# Side-chain replacements at the interface of a nanobody and an Hpt protein

## The target surface

The nanobody covered a surface of mixed structure on an Hpt protein from Desulfovibrionaceae. On one side, a helix presented aromatic and acidic side chains. Beside it, the end of another helix led into a largely hydrophobic strand, close to the target's N-terminal segment.

Target sequence: MGKRFQVIVDSMLEPVMDRYFEIRYEELEQMEQALVAGDAETIALLGHRLKGSGTSYGFVRLTELGAIIEAAGRDAELEQAREPLAEVRSYLDAVDVVFGEQG

Starting nanobody sequence: EVQLVESGGGLVQPGGSLRLSCAASGRTSSIKAMAWYRQAPGKGRELVAGITIFDRTDYADSVKGRFTISRDNAKNTLYLQMNSLRPEDTAVYYCVASLRYGVNALYNGSSDTSYWGQGTLVTVSS

Folding the sequences together gives this model.
Amino acid sequence: MGKRFQVIVDSMLEPVMDRYFEIRYEELEQMEQALVAGDAETIALLGHRLKGSGTSYGFVRLTELGAIIEAAGRDAELEQAREPLAEVRSYLDAVDVVFGEQG
Amino acid sequence: EVQLVESGGGLVQPGGSLRLSCAASGRTSSIKAMAWYRQAPGKGRELVAGITIFDRTDYADSVKGRFTISRDNAKNTLYLQMNSLRPEDTAVYYCVASLRYGVNALYNGSSDTSYWGQGTLVTVSS
Repeated sequence: MGKRFQVIVDSMLEPVMDRYFEIRYEELEQMEQALVAGDAETIALLGHRLKGSGTSYGFVRLTELGAIIEAAGRDAELEQAREPLAEVRSYLDAVDVVFGEQG
Repeated sequence: EVQLVESGGGLVQPGGSLRLSCAASGRTSSIKAMAWYRQAPGKGRELVAGITIFDRTDYADSVKGRFTISRDNAKNTLYLQMNSLRPEDTAVYYCVASLRYGVNALYNGSSDTSYWGQGTLVTVSS
């Protein structure tokens, strides 16, 4: 049985992983509130941050979802952010972090 | 090097309530999730409720609406408020701590990334 959601993260990032997840959940809640309020600017800003954070830690799917959310906010097409935001929550809940050795 | 001590078990009548506590000590900063498991006579261990350090929770279907998991502000103590107790809730309740991130960590009872308390007995009987 494969581990679909396992991600190997650089072990140098271990001291900051609690804070990383904390920020991701906080910003996800802010984006969910922004969607209800019609606040496209916040959606674009936080989608951009999600994208950048995914790249920095190797969470490729978060990078992809962040890009979609950012574009939805920039284009003021906020309904397009709904499904990606739900997937971000599912991903954060399910991802299994393993810290890798440095080469 | 995480130690877990449960308390609050006892005998209660059907319809009653109990509050279980679990005190964590040792390297508690490594804990990423905590859960309550239970084992009824003749059955295997099952997840009752779990909570992550980010307050994401999950509950067994059989306890939803009756049980509430929580942790204190210091995050060294886990609670289980059990209301509307039934005879089928009779079991030894175990506190479990996991070093793995994510809600799925609540279901990974592996000994190398999980720590278990010794259990507290809850008996629901008239």

None of these nanobodies was made or assayed, and both the structures and the binding effects were predicted. Residues are numbered sequentially along each chain, not by an antibody scheme. Each step was applied to the best design so far and compared with it.

## CDR3 and CDR2 against the helical face

Step 1 put phenylalanine in place of Tyr101 and serine in place of Asn104, both in CDR3. In predicted binding, the variant was severely impaired. Binder Tyr101 had rested against target Met17, Asp18, Phe21 and Val97 and hydrogen-bonded to the side chain and backbone of Asp18, while binder Asn104 had touched target Ala94. The variant could not be placed reliably. Phenylalanine keeps the ring but lacks the hydroxyl, so lost hydrogen bonding was a plausible cause, although the two replacements were not separated.

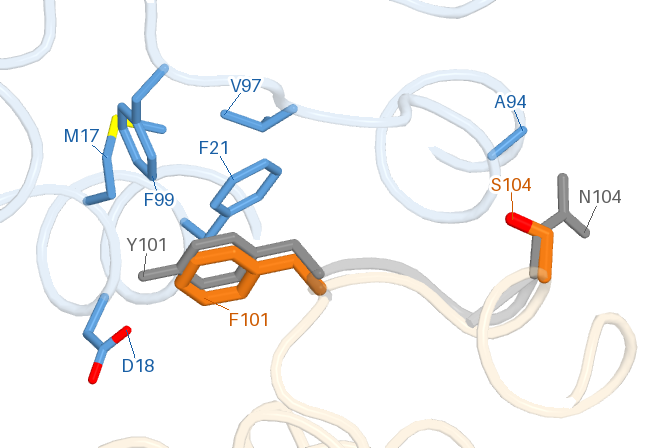
Phenylalanine in place of Tyr101 and serine in place of Asn104 are overlaid on the earlier pose, with old side chains gray, new ones orange and target residues, including Asp18, Phe21 and Ala94, blue. These views use one predicted model apiece and draw its polar contacts as dashes; the discussion ignores those that don't recur across predictions.

Step 2 put arginine in place of Gly102 in CDR3, and as a result the computed affinity decreased sharply. The glycine had only grazed target Leu92, Asp93 and Val95, and no dependable arrangement emerged with arginine. The loop may have passed too close to the target to admit a long side chain, or may have needed glycine's backbone freedom.

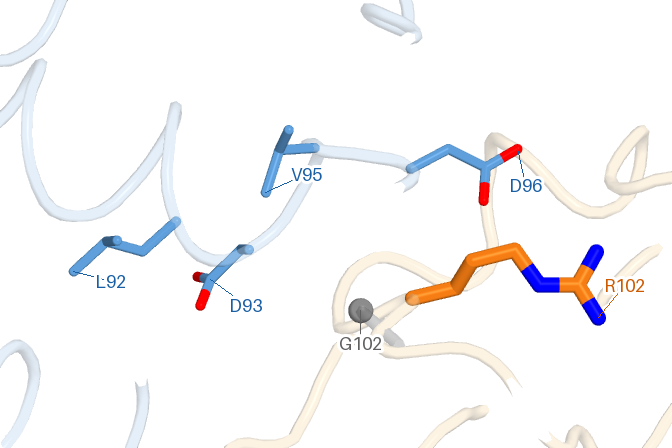
Arginine in place of Gly102 is shown with target Leu92, Asp93, Val95 and Asp96.

In step 3, threonine in place of Tyr101 was predicted to be very harmful to binding. The position of the variant on the target was uncertain. Threonine has a hydroxyl, but it was probably too short to reach target Asp18 while also covering the nonpolar surface of Met17, Phe21 and Val97.

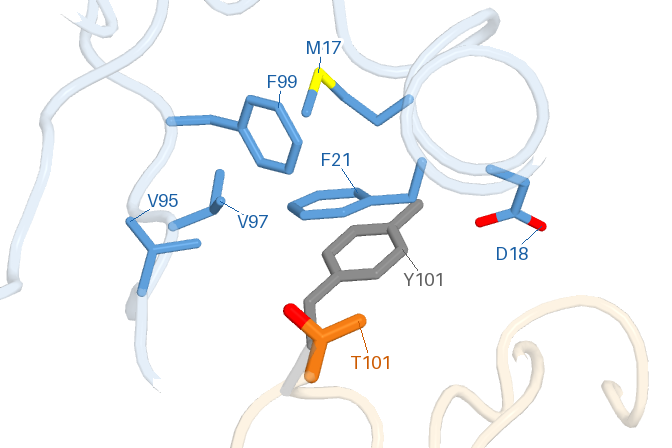
Threonine in place of Tyr101 is overlaid on the earlier pose, near target Met17, Asp18, Phe21 and Val97.

Step 4 combined methionine in place of Phe54 in CDR2 with methionine in place of Arg100 in CDR3. Modelled recognition of the target was far poorer than in the best design so far. Binder Phe54 had lain against target Phe21, Glu22 and Tyr25, and binder Arg100 had formed a salt bridge with target Asp96. Methionine offers neither a flat ring nor a charge, and either loss could have left the complex as poorly defined as it was.

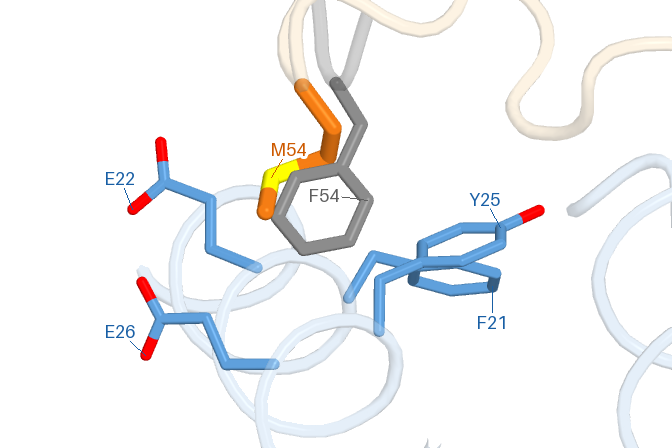
Methionine in place of Phe54 is shown with target Phe21, Glu22, Tyr25 and Glu26.

Step 5 put alanine in place of Tyr101, and predicted binding was greatly impaired. No trustworthy pose was obtained. A methyl group can make no hydrogen bond to target Asp18, and it presumably left the neighboring hydrophobic patch uncovered.

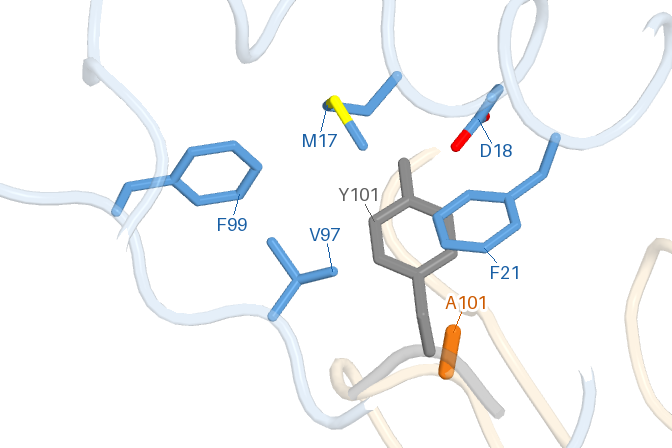
Alanine in place of Tyr101 is overlaid on the earlier pose, near target Met17, Asp18, Phe21 and Val97.

With leucine in place of Phe54 in step 6, the expected affinity decreased steeply. The new contacts could not be assigned with confidence. Leucine is also hydrophobic, which suggested that the site beside target Phe21 and Tyr25 called specifically for the broad, flat shape of an aromatic ring.

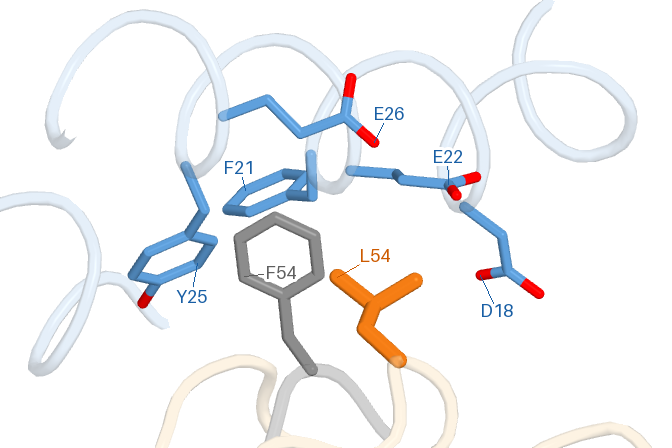
Leucine in place of Phe54 is shown with target Phe21, Glu22 and Tyr25.

Step 7 put asparagine in place of Tyr101, which was highly detrimental to modelled binding. The variant had no well-supported position on the target. An amide can donate hydrogen bonds, but this short one probably matched neither tyrosine's reach toward target Asp18 nor its packing against Met17 and Phe21.

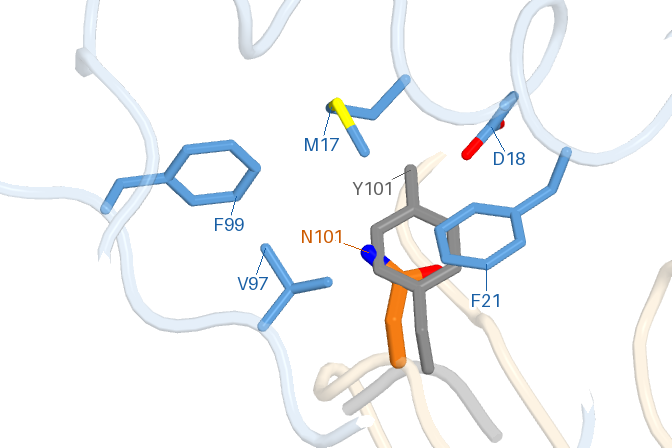
Asparagine in place of Tyr101 is overlaid on the earlier pose, near target Met17, Asp18 and Phe21.

Step 8 paired arginine in place of Lys32 in CDR1 with isoleucine in place of Tyr101. Predicted recognition was much poorer than in the best design so far. Binder Lys32 had formed a salt bridge with target Asp18, but the variant's geometry was too uncertain to show whether this survived. Arginine retains the charge, whereas isoleucine has neither ring nor hydroxyl. The earlier steps made position 101 the likelier cause, though the arginine was never examined alone.

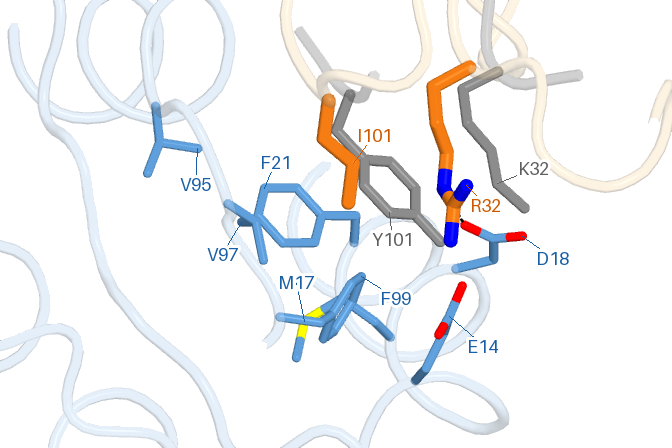
Isoleucine in place of Tyr101 and arginine in place of Lys32 are shown with target Glu14, Met17, Asp18 and Phe21.

Step 9 put leucine in place of Ile53 in CDR2. In computed binding, this variant was strongly impaired. The isoleucine had made only glancing contact with target Asp18, and its isomer gave no reliable complex. The contacts did not explain so large an effect. The starting sequence remained the best design so far.

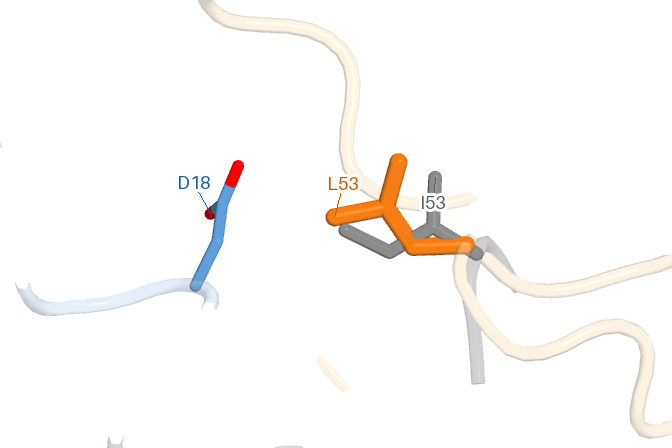
Leucine in place of Ile53 is shown with target Asp18.

## The acidic edge at target Asp93 and Asp96

Step 10 introduced alanine in place of Arg56 in CDR2 and leucine in place of Gly109 in CDR3. As a result, predicted affinity increased, and both were carried forward. Binder Arg56 had leaned on target Tyr25 and Arg89 and formed a salt bridge with Asp93, but its charge had also sat close to the like charge of Arg89. Alanine simply touched target Asp93, and position 109 made no persistent contact before or after. Elsewhere, binder Tyr101 gained contact with target Phe99, and binder Val103 moved its packing from target Asp93 to Ala94. Relief of repulsion may have outweighed the lost salt bridge, but an effect of the leucine on the loop could not be excluded.

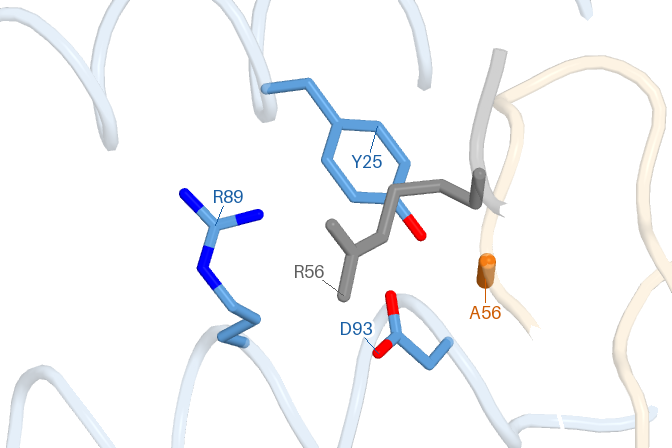
Alanine in place of Arg56 is shown with target Tyr25, Arg89 and Asp93.

In step 11, tyrosine in place of Arg100 was harmful to predicted binding. The salt bridge to target Asp96 gave way to packing against target Arg4, Val95 and Asp96, and the nanobody shifted. Binder Asn104 gained a hydrogen bond to target Asp93, as did the backbone of binder Asn108 to target Arg4. However, binder Ala56 lost contact with target Asp93, and binder Tyr101 with target Met17 and Val97. The charge pair had apparently helped to hold CDR3 in a position that seated Tyr101 well.

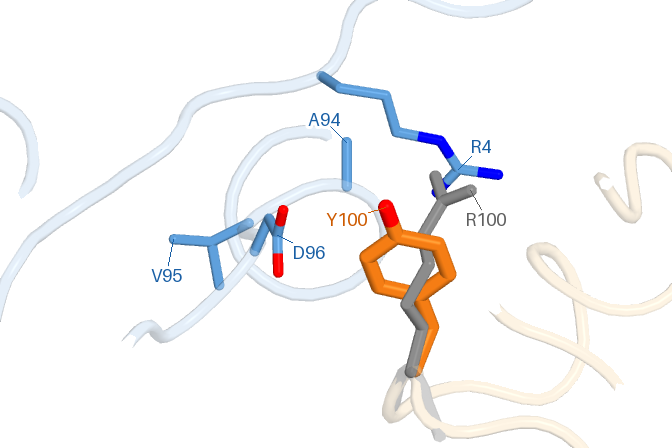
Tyrosine in place of Arg100 is shown with target Arg4, Val95 and Asp96, with the old binder overlaid on the new pose.

Step 12 put leucine in place of Val103 in CDR3. Modelled recognition improved over the best design so far, and the replacement was kept. The hydrogen bond between this residue's backbone and that of target Asp93 persisted, while its packing moved from target Ala94 to Asp93. The longer side chain may have fitted the end of the helix more comfortably.

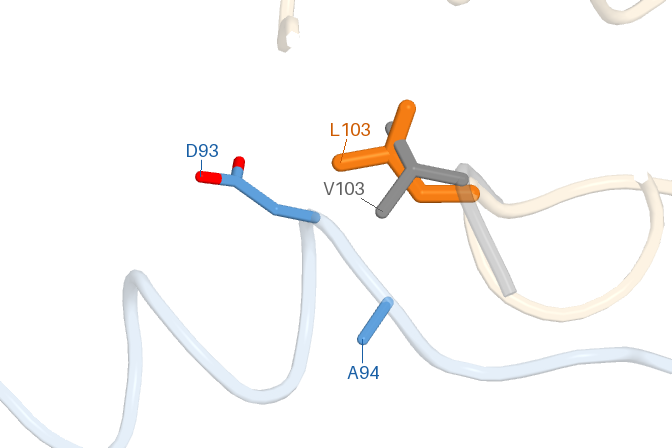
Leucine in place of Val103 is shown with target Asp93 and Ala94.

## CDR1 and CDR2 near target Asp18

Step 13 put lysine in place of Ile53. Predicted binding was essentially unchanged, and isoleucine was retained. Lysine lay against target Asp18 and formed a salt bridge with it, where isoleucine had scarcely reached it. The cost of desolvating and ordering a flexible side chain may have cancelled the gain, especially as binder Lys32 already paired with that aspartate.

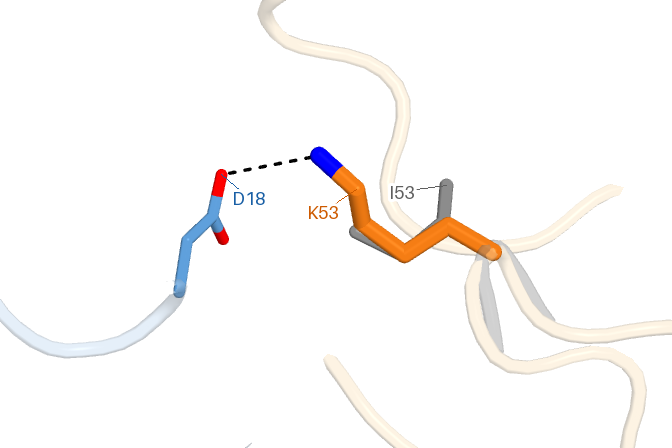
Lysine in place of Ile53 is shown with target Asp18.

Step 14 combined glutamine in place of Lys32 with isoleucine in place of Phe54, and computed affinity fell sharply. The replacements removed both the charge facing target Asp18 and the ring resting on target Phe21 and Tyr25, and no convincing pose remained. Their shares could not be separated, but the result agreed with the earlier losses when binder Phe54 was replaced.

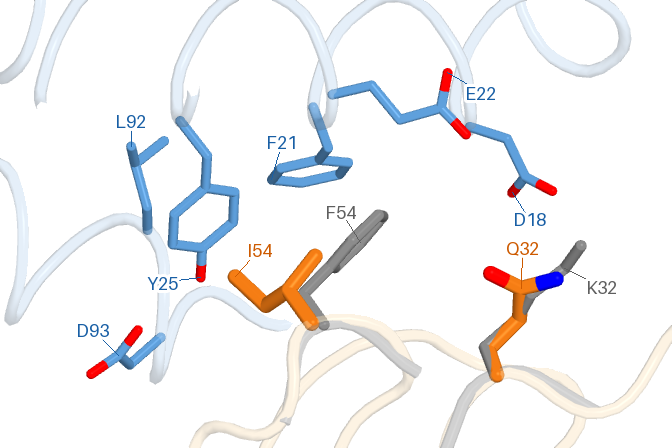
Isoleucine in place of Phe54 and glutamine in place of Lys32 are overlaid on the earlier pose, near target Asp18, Phe21 and Tyr25.

## CDR3 and the interface margins

In step 15, tryptophan in place of Leu103 was very damaging to expected binding. Leucine had sat against target Asp93 with the two backbones hydrogen-bonded, whereas the variant could not be positioned with any certainty. The indole was probably too bulky for such a close approach of the main chains.

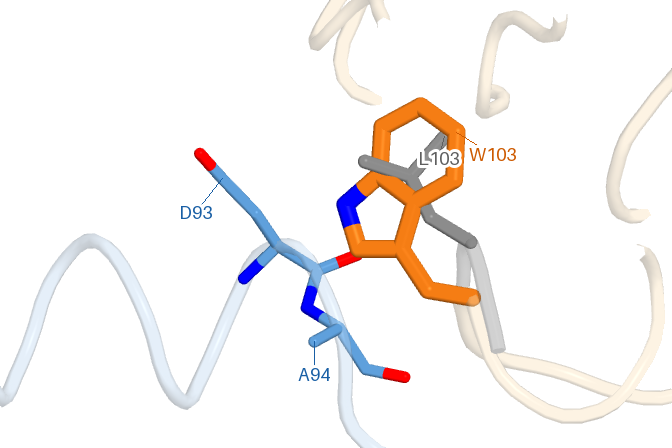
Tryptophan in place of Leu103 is overlaid on the earlier pose, near target Asp93 and Ala94.

Step 16 put tyrosine in place of Asn108 in CDR3. Predicted recognition was about equal to that of the best design so far, and the replacement was not kept. Asparagine had only brushed target Arg4 and Asp96. Tyrosine lay against target Arg4 and hydrogen-bonded to the backbone of target Gly2, but binder Asn104 lost its hydrogen bond to the backbone of target Ala94. The gains and the loss seemed to offset each other.

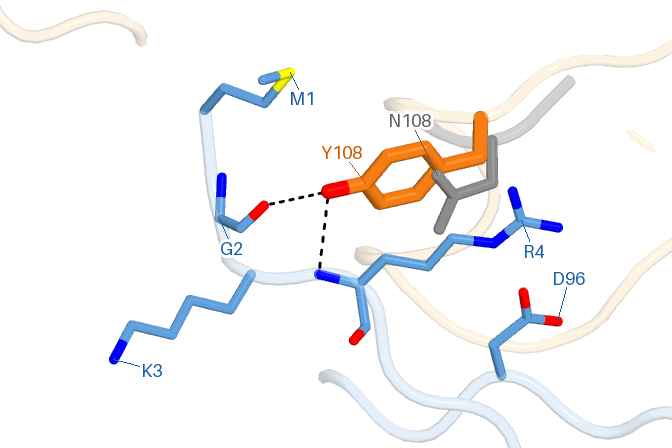
Tyrosine in place of Asn108 is shown with target Gly2, Arg4 and Asp96.

Step 17 paired asparagine in place of Asp58 in CDR2 with glutamate in place of Tyr101. In modelled binding, the variant was severely impaired, and its placement was unresolved. Binder Asp58 had made no lasting target contact. Glutamate removed the tyrosine ring and would have brought a negative charge toward target Asp18 and the adjacent nonpolar patch, making it the more probable cause, although it was not isolated.

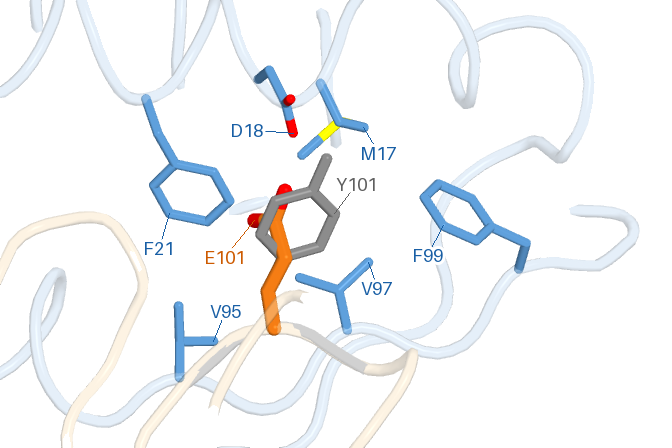
Glutamate in place of Tyr101 is overlaid on the earlier pose, near target Met17, Asp18, Phe21 and Phe99.

With phenylalanine in place of Asp58 in step 18, predicted affinity held roughly level, and aspartate was retained. Neither side chain engaged the target consistently, which probably explained why so large a chemical change mattered so little.

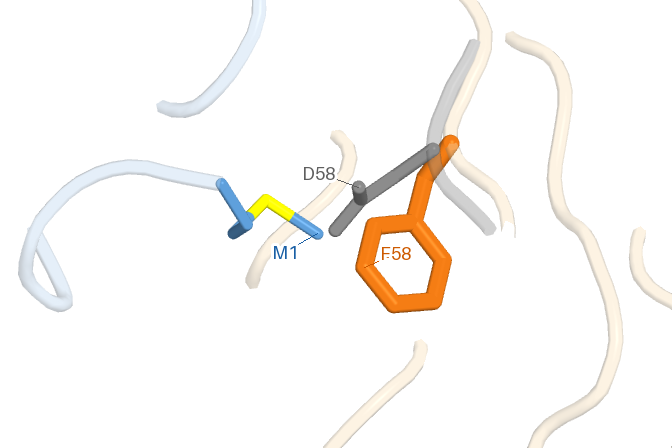
Phenylalanine in place of Asp58 is shown with target Met1.

In step 19, threonine in place of Leu103 was beneficial for computed binding and was carried forward. Threonine kept the main-chain hydrogen bond to target Asp93 but gave up leucine's packing there. The gains appeared nearby: binder Arg100 met target Val98, and binder Asn104 settled against target Phe5 and hydrogen-bonded to its backbone. A small, polar side chain may have let the surrounding loop lie closer to the target. Size alone was not the explanation, since the similarly sized valine had ranked below leucine.

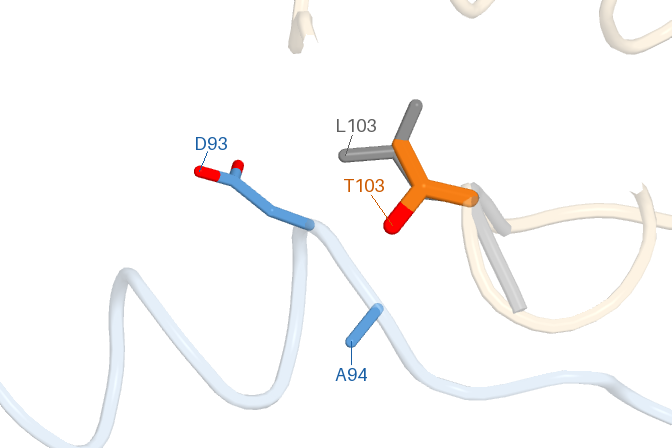
Threonine in place of Leu103 is shown with target Asp93 and Ala94.

## The interface as a whole

The best design overall carried alanine in place of Arg56, threonine in place of Val103 and leucine in place of Gly109. Its predicted binding was far better than that of the starting nanobody, and its interface was modelled with confidence.

Final nanobody sequence: EVQLVESGGGLVQPGGSLRLSCAASGRTSSIKAMAWYRQAPGKGRELVAGITIFDATDYADSVKGRFTISRDNAKNTLYLQMNSLRPEDTAVYYCVASLRYGTNALYNLSSDTSYWGQGTLVTVSS

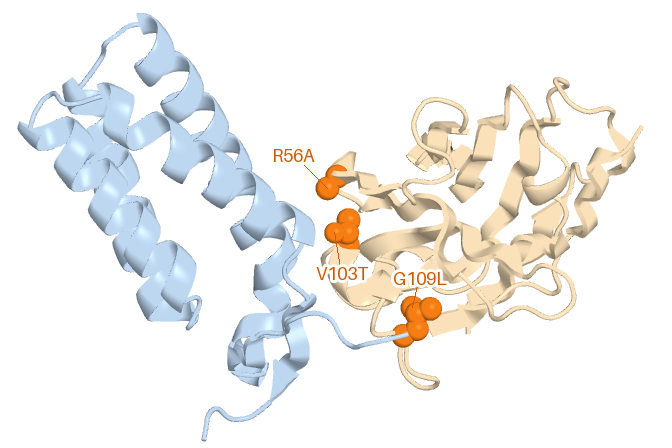
The whole final complex is shown with the target pale blue, the binder pale orange and the side chains that differ from the start as orange spheres.

The predictions favored a binder that met the target's helical face with aromatic side chains. Binder Tyr101 combined packing on target Met17, Phe21, Val97 and Phe99 with hydrogen bonding to Asp18, and binder Phe54 covered target Phe21 and Tyr25. Every variant that replaced either one fared far worse. Positive charges flanked them, with binder Lys32 facing target Asp18 and binder Arg100 facing target Asp96, although only the arginine was replaced on its own.

Near target Asp93, the predictions favored glycine at binder position 102 and a side chain at 103 that preserved the backbone hydrogen bond, with threonine ahead of leucine and valine. Binder Asn104, Tyr107 and Asn108 extended the interface over the target's N-terminal segment. A small, neutral residue at binder position 56, near target Arg89, was favored in combination with leucine at 109.

The predictions argued against arginine at binder position 102, tryptophan at 103, tyrosine at 100 and, for unclear reasons, leucine at 53. Added contacts at the margins, from lysine at 53 or tyrosine at 108, brought no clear gain in predicted binding.